Client: My target is a bacterial methylated-DNA--[protein]-cysteine S-methyltransferase: MDSNKPFNQQCYDLLRQIPKGKVVTYADIAHRLGGKAYQAVGNAMANNPDVIIVPCHRVVNSNGAIGKYALGTEKKITLLQEEGVELDTDKGKVLNLDKQRHTFL

The starting design is an 87-residue minibinder: SLSRKEQQRLINLLFVKVEYLYQEARQRGISIEEILREPDARREVIEMAAGVSPSFIREEIAEFERKYPNIPLGRAFVATLRFLLAQ

Predicted structure:
């Protein structure tokens, strides 16, 4: 339990654990932080100060939809593909989400 | 000549390469421009963009400057696109 950190920093610390080739959902982050703060997680992603060190492109919607990215959805899709995530690019979704999903420790 | 879709695919792959180069530059404490002056990085970036027209590159620069002016990775990408136009 790390309640000393700002909420956004707690989100970013979780994001740094996501390996290349894996994704998580916004709900996964909210649940791992012990809550239902889905909008606060979304706001943390939108305010990400460093998209390279904090890989917010690896966060997708619970239905598998790729979603937004700070530098555009097409760049997010390409980043995920090059990291080995299987996508349905026509529908903008991760294929077999559970297979490619990172589980926080 | 390459279609717009093909040129966009090459530009998107270039973006992934720039993300890698920018991370390397940060780790070394140098600029993206300094990395691009190194012979191997220069050659690779030029080869990846082979077939992308200068006008397509200018469109991508304009879009990024309009939409993402304050994101450091976006600036590194624009710098790389400008480097390509100078070749």
């Amino acid at each position: 339990m790390d309640s000393n950190k700002p909420f956004n920093q707690q989100c970013y610390d979780l994001l740094r654990q996501i390996p290349k080739g894996k994704v998580v959902t916004y709900a996964d982050i909210a649940h791992r932080l012990g809550g239902k703060a889905y909008q606060a997680v979304g706001n943390a992603m939108a305010n990400n100060p460093d998209v390279i060190i904090v890989p917010c492109h690896r966060v997708v919607n619970s239905n598998g939809a790729i979603g937004k990215y700070a530098l555009g959805t097409e760049k997010k899709i390409t980043l995920l593909q090059e990291e080995g995530v299987e996508l349905d690019t026509d529908k903008g979704k991760v294929l077999n989400l559970d297979k490619q999903r990172h589980t926080f420790l | 000549s390459l279609s717009r879709k093909e040129q966009q695919r090459l530009i998107n792959l270039l973006f992934v390469k720039v993300e890698y180069l920018y991370q390397e530059a940060r780790q070394r404490g140098i600029s993206i421009e300094e990395i691009l002056r190194e012979p191997d990085a220069r050659r690779e970036v030029i080869e990846m963009a082979a077939g992308v027209s200068p006008s397509f590159i200018r469109e991508e620069i304009a879009e990024f400057e309009r939409k993402y002016p304050n994101i450091p990775l976006g600036r590194a990408f624009v710098a790389t696109l400008r480097f390509l136009l100078a070749q």

Where does it sit?

Consultant: It covers a target helix bearing Lys75, Thr78, Leu79 and Glu82, and loops bearing Ile52 and Leu71. The binder's first helix lays Asn12, Leu13, Phe15 and Val16 against that helix, while its Phe64, Tyr68, Ile71 and Leu73 gather around target Leu71. Every structure and binding effect here is computed, not measured.

Client: What happens with L13V, F15Y and E60P together?

Consultant: Predicted affinity falls sharply. In the starting design, our baseline, Leu13 rests on target Glu82, Phe15 meets target Leu71, Lys75 and Leu79, and Glu60 forms a salt bridge with that lysine. The mutant has no reliable placement. Proline removes the charge and may disrupt the fourth helix, though its effect isn't isolated.

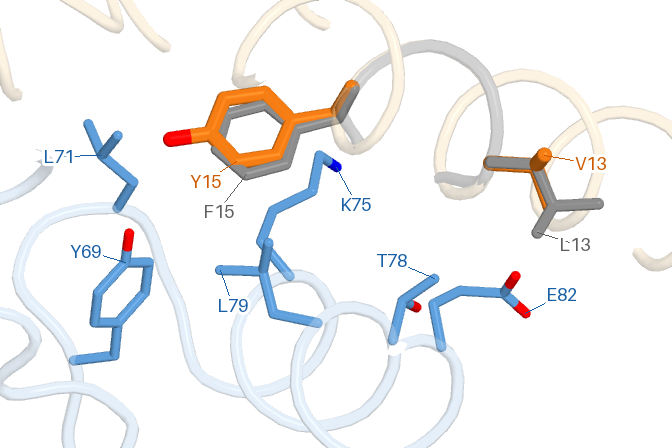
F15Y and L13V overlaid on the baseline pose near target Leu71, Lys75 and Glu82, with old side chains gray, new ones orange and target residues blue. These views use one predicted model apiece and draw its polar contacts as dashes; only those that persist from model to model count as bonds in the text.

Client: And G74T alone?

Consultant: That mutant is expected to be a much weaker binder. Gly74, in the binder's fifth helix, grazes target Leu71; with threonine, no convincing complex emerges. Probably there is no room for a branched side chain.

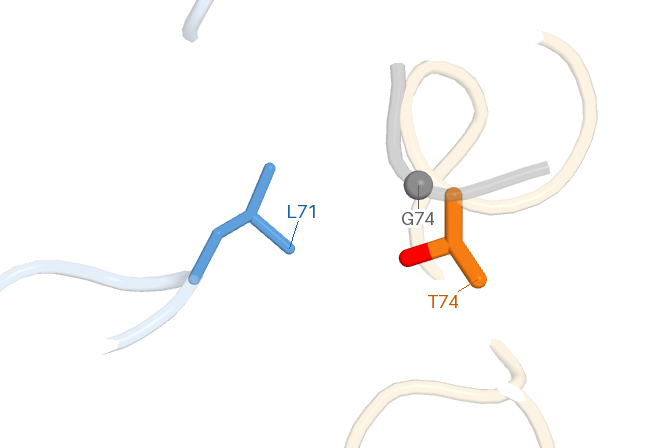
G74T beside target Leu71.

Client: How about E19I?

Consultant: Predicted affinity holds about level, so the baseline stays. Glu19, in the first helix, only brushes target Ile52 and Leu79, whereas isoleucine settles against both. Binder Phe15 trades target Leu79 for Tyr69, and binder Leu73 loses target Val51, so gains and losses may cancel.

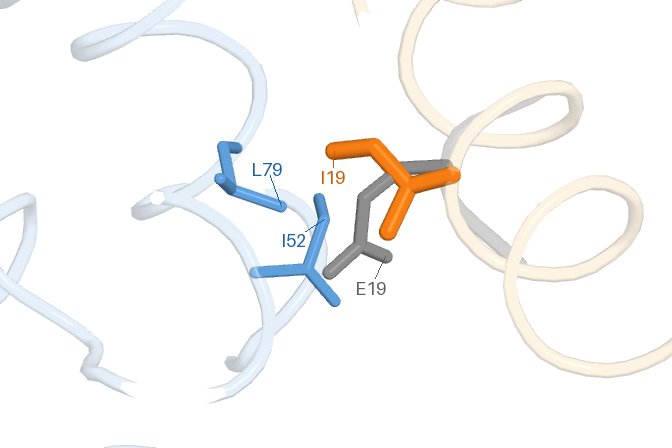
E19I with target Ile52 and Leu79.

Client: What of L13E, F64I and L73V?

Consultant: The mutant is far inferior by the score and cannot be placed with confidence. Glutamate at 13 would face the like-charged target Glu82. Binder Phe64 and Leu73 both cover target Leu71, and smaller side chains may loosen that cover. Any of these could be responsible.

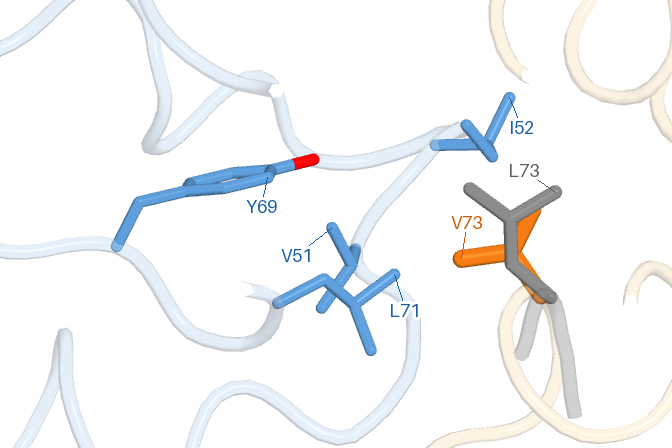
L73V among target Val51, Ile52, Tyr69 and Leu71.

Client: And Q8I, L73M and F77N?

Consultant: Predicted affinity falls steeply, leaving no trustworthy pose. In the baseline, Gln8 skims target Glu74 and Lys75, Leu73 meets target Val51, Ile52 and Leu71, and Phe77 lies against target Lys75. Small, polar asparagine may cover the lysine's hydrocarbon stem poorly, but the substitutions can't be separated.

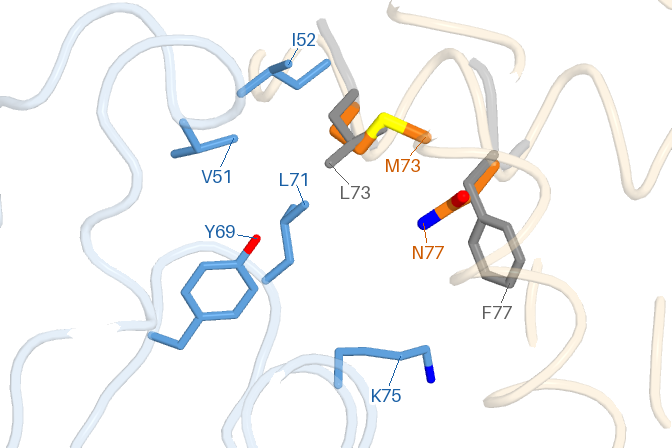
L73M and F77N overlaid on the baseline pose near target Ile52, Leu71 and Lys75.

Client: What do I11V, F15Y and F77Y do?

Consultant: They roughly tie with the baseline by the score and aren't kept. Position 11 loses a marginal touch on target Lys75. Both tyrosines preserve the phenylalanines' packing, and Tyr15 adds a hydrogen bond to target Tyr69. This suggests that L13V or E60P, more than F15Y, hurts the first mutant.

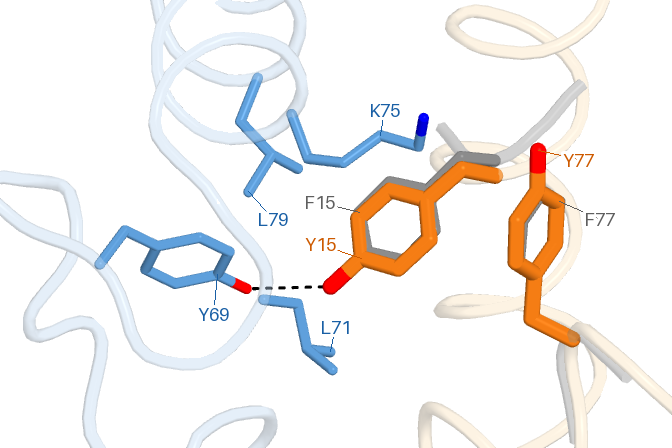
F15Y and F77Y with target Tyr69, Leu71, Lys75 and Leu79.

Client: Then Q8R, V16Q and F77Y?

Consultant: This is expected to be a far weaker binder, with no dependable pose. Baseline Val16 nestles among target Thr78, Leu79 and Glu82. Since Gln8 is peripheral and F77Y is tolerated in the previous mutant, I suspect the longer, polar glutamine at 16.

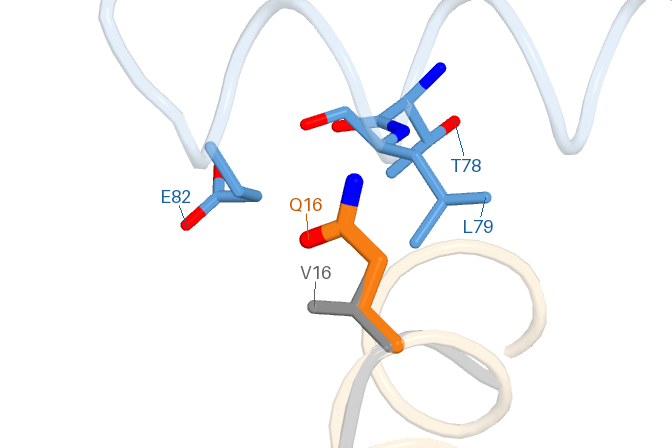
V16Q overlaid on the baseline pose by target Thr78, Leu79 and Glu82.

Client: How do V16S, Q23F and E60I fare?

Consultant: By the score they are far inferior, and the binder's placement becomes uncertain. Serine offers less nonpolar surface than Val16, phenylalanine adds bulk where Gln23 meets target Ile52, and isoleucine cannot keep Glu60's salt bridge to target Lys75. Each might contribute.

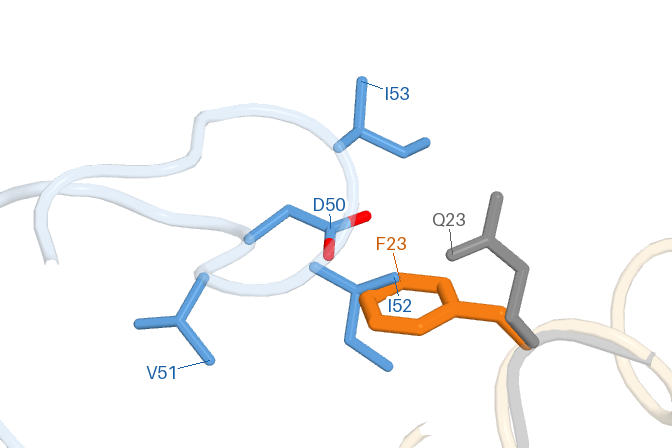
Q23F overlaid on the baseline pose near target Asp50, Ile52 and Ile53.

Client: And N12H, F15W and V16K?

Consultant: Predicted affinity falls a long way, with no credible complex. Baseline Asn12 hydrogen-bonds to target Lys75, while Phe15 and Val16 share target Leu79. All three replacements are larger, so they may overcrowd the place where the helices meet.

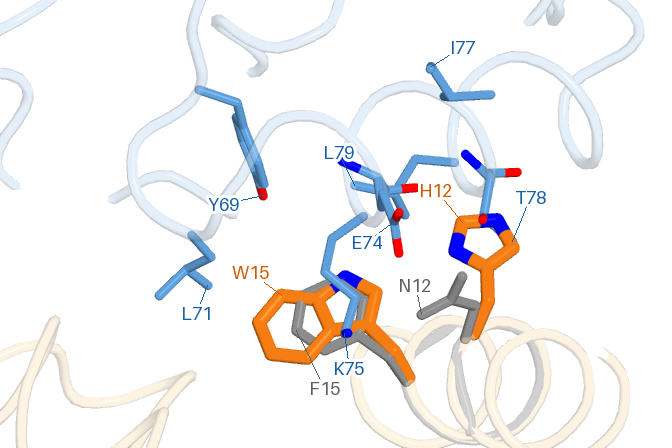
F15W and N12H overlaid on the baseline pose near target Leu71, Lys75, Thr78 and Leu79.

Client: What about Y20R?

Consultant: Predicted affinity rises, and this mutant becomes the baseline. Tyr20, in the binder's first helix, has no lasting contact. The arginine sits near the target's own Lys20, a like charge that should repel it, so the contacts don't explain the gain.

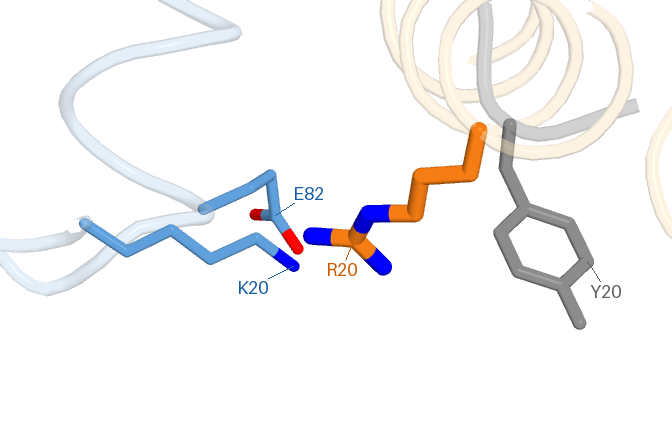
Y20R with target Lys20 and Glu82.

Client: On that baseline, what about L13R, F64W and P72A?

Consultant: The result is expected to be a much weaker binder, and its pose is unresolved. Arginine at 13 could in principle pair with target Glu82, but tryptophan may be too large where Phe64 meets target Leu71 and Lys75. Pro72 hardly reaches target Pro49, though it may shape the start of the binder's fifth helix.

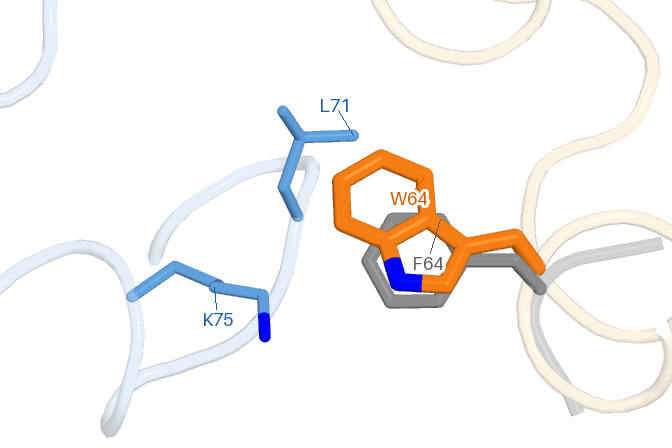
F64W beside target Leu71 and Lys75.

Client: And N12V, Q23I and L73I?

Consultant: That combination is far inferior by the score, with no settled placement. Valine cannot make Asn12's side-chain hydrogen bond to target Lys75. Binder Gln23 and Leu73 both touch target Ile52, and isoleucines, branching close to the backbone, may fit there badly.

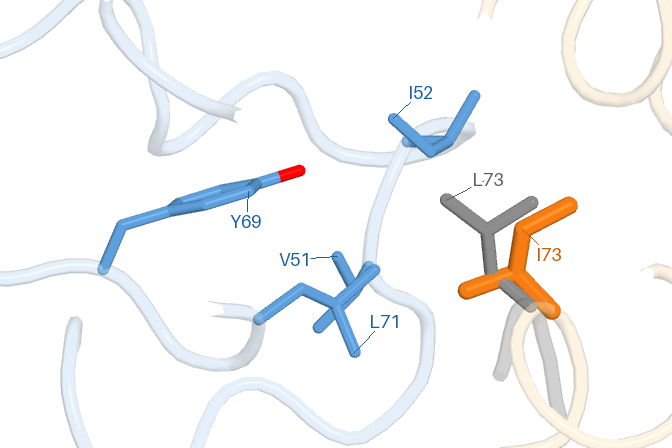
L73I among target Val51, Ile52, Tyr69 and Leu71.

Client: What does L13G do alone?

Consultant: Predicted affinity falls heavily. Leucine's packing against target Glu82 disappears, and glycine offers nothing in return. Its flexibility may also destabilize the binder's first helix.

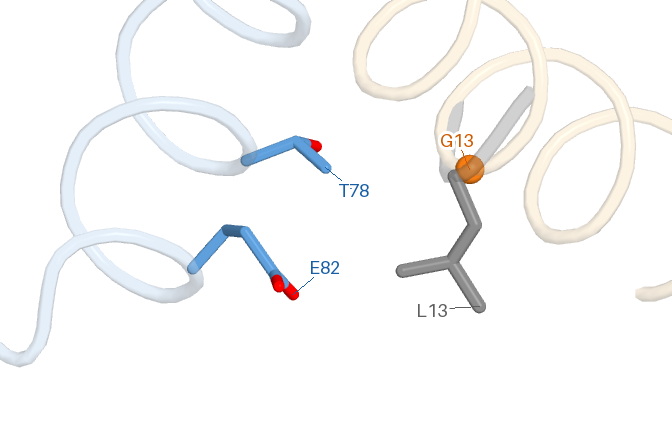
L13G near target Thr78 and Glu82.

Client: How about E19I, Y22F and F77E?

Consultant: The mutant is inferior by the score. Ile19 touches target Ile52 and Leu79, as Glu19 does in this baseline, and Phe22 keeps tyrosine's contact with target Ile52. Glu77, however, scarcely reaches target Lys75 despite the opposite charge. Binder Arg26 and Leu73 also lose target Ile53 and Val51, respectively. Losing Phe77's ring is a plausible cause.

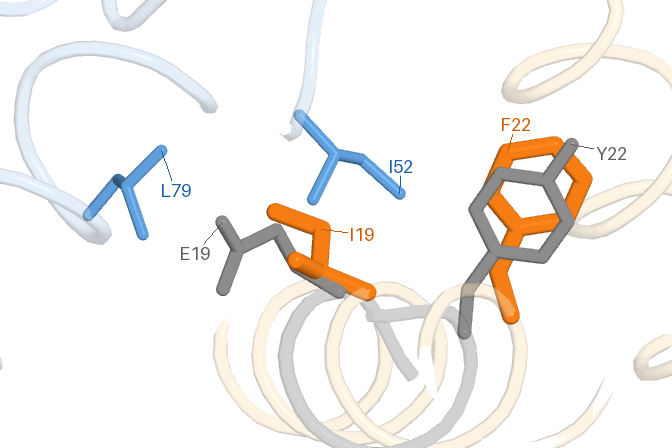
E19I and Y22F with target Ile52 and Leu79.

Client: And E6Q, Q8R and E19A?

Consultant: Predicted affinity rises greatly, making this the baseline. Position 6 stays clear of the target. Arg8 leans on target Glu74, which glutamine only skims, although it also nears the positive target Lys75. Ala19 keeps target Ile52 but gives up Leu79. Elsewhere, binder Arg9 gains a hydrogen bond to target Gln81 and a salt bridge to Glu82, binder Arg20 approaches target Arg58, and binder Leu73 loses target Val51. A more positive first helix may suit the target helix's glutamates, but no substitution earns the credit alone.

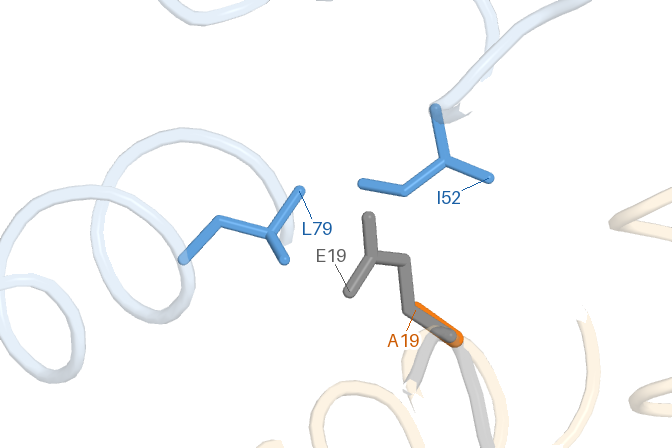
E19A with target Ile52 and Leu79.

Client: What happens with R9T?

Consultant: Predicted affinity is essentially unchanged, so Arg9 stays. Threonine loses the links to target Gln81 and Glu82, and binder Leu13 slips off that glutamate, while binder Arg20 forms a salt bridge with it. Either Arg20 compensates or those contacts matter little.

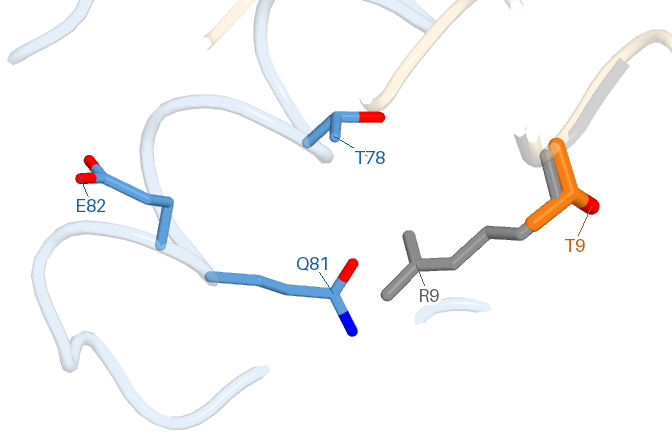
R9T near target Thr78, Gln81 and Glu82.

Client: Which design comes out best overall?

Consultant: The one carrying E6Q, Q8R, E19A and Y20R, which is expected to be a far stronger binder than the start. Its interface is confidently modelled and includes a salt bridge from Arg20 to target Glu83.

Its sequence is: SLSRKQQRRLINLLFVKVARLYQEARQRGISIEEILREPDARREVIEMAAGVSPSFIREEIAEFERKYPNIPLGRAFVATLRFLLAQ

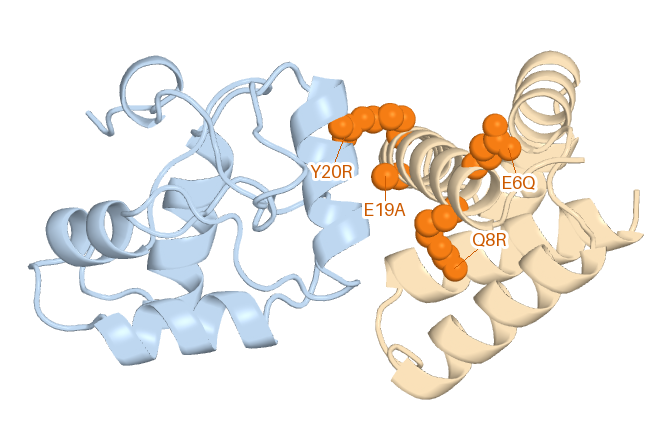
The final complex, with the target pale blue, the binder pale orange and the side chains changed by E6Q, Q8R, E19A and Y20R as orange spheres.

Client: So what does this target want from a binder?

Consultant: The predictions favor keeping the central contacts. Target Lys75 is met by a hydrogen bond from Asn12, a negative charge at 60 and aromatic rings at 15, 64 and 77, with tyrosine tolerated at 15 and 77. Nonpolar Leu13 and compact Val16 sit on the target helix, while Leu73 spans target Ile52 and Leu71. Much of this is inferred from combined substitutions.

Around that center, they favor arginine at 20 and, as a set, glutamine at 6, arginine at 8 and alanine at 19. They argue most directly against glycine at 13 and threonine at 74, and more tentatively against polar residues at 16, losing the ring at 77, or reshaping positions 12, 60, 64 and 73.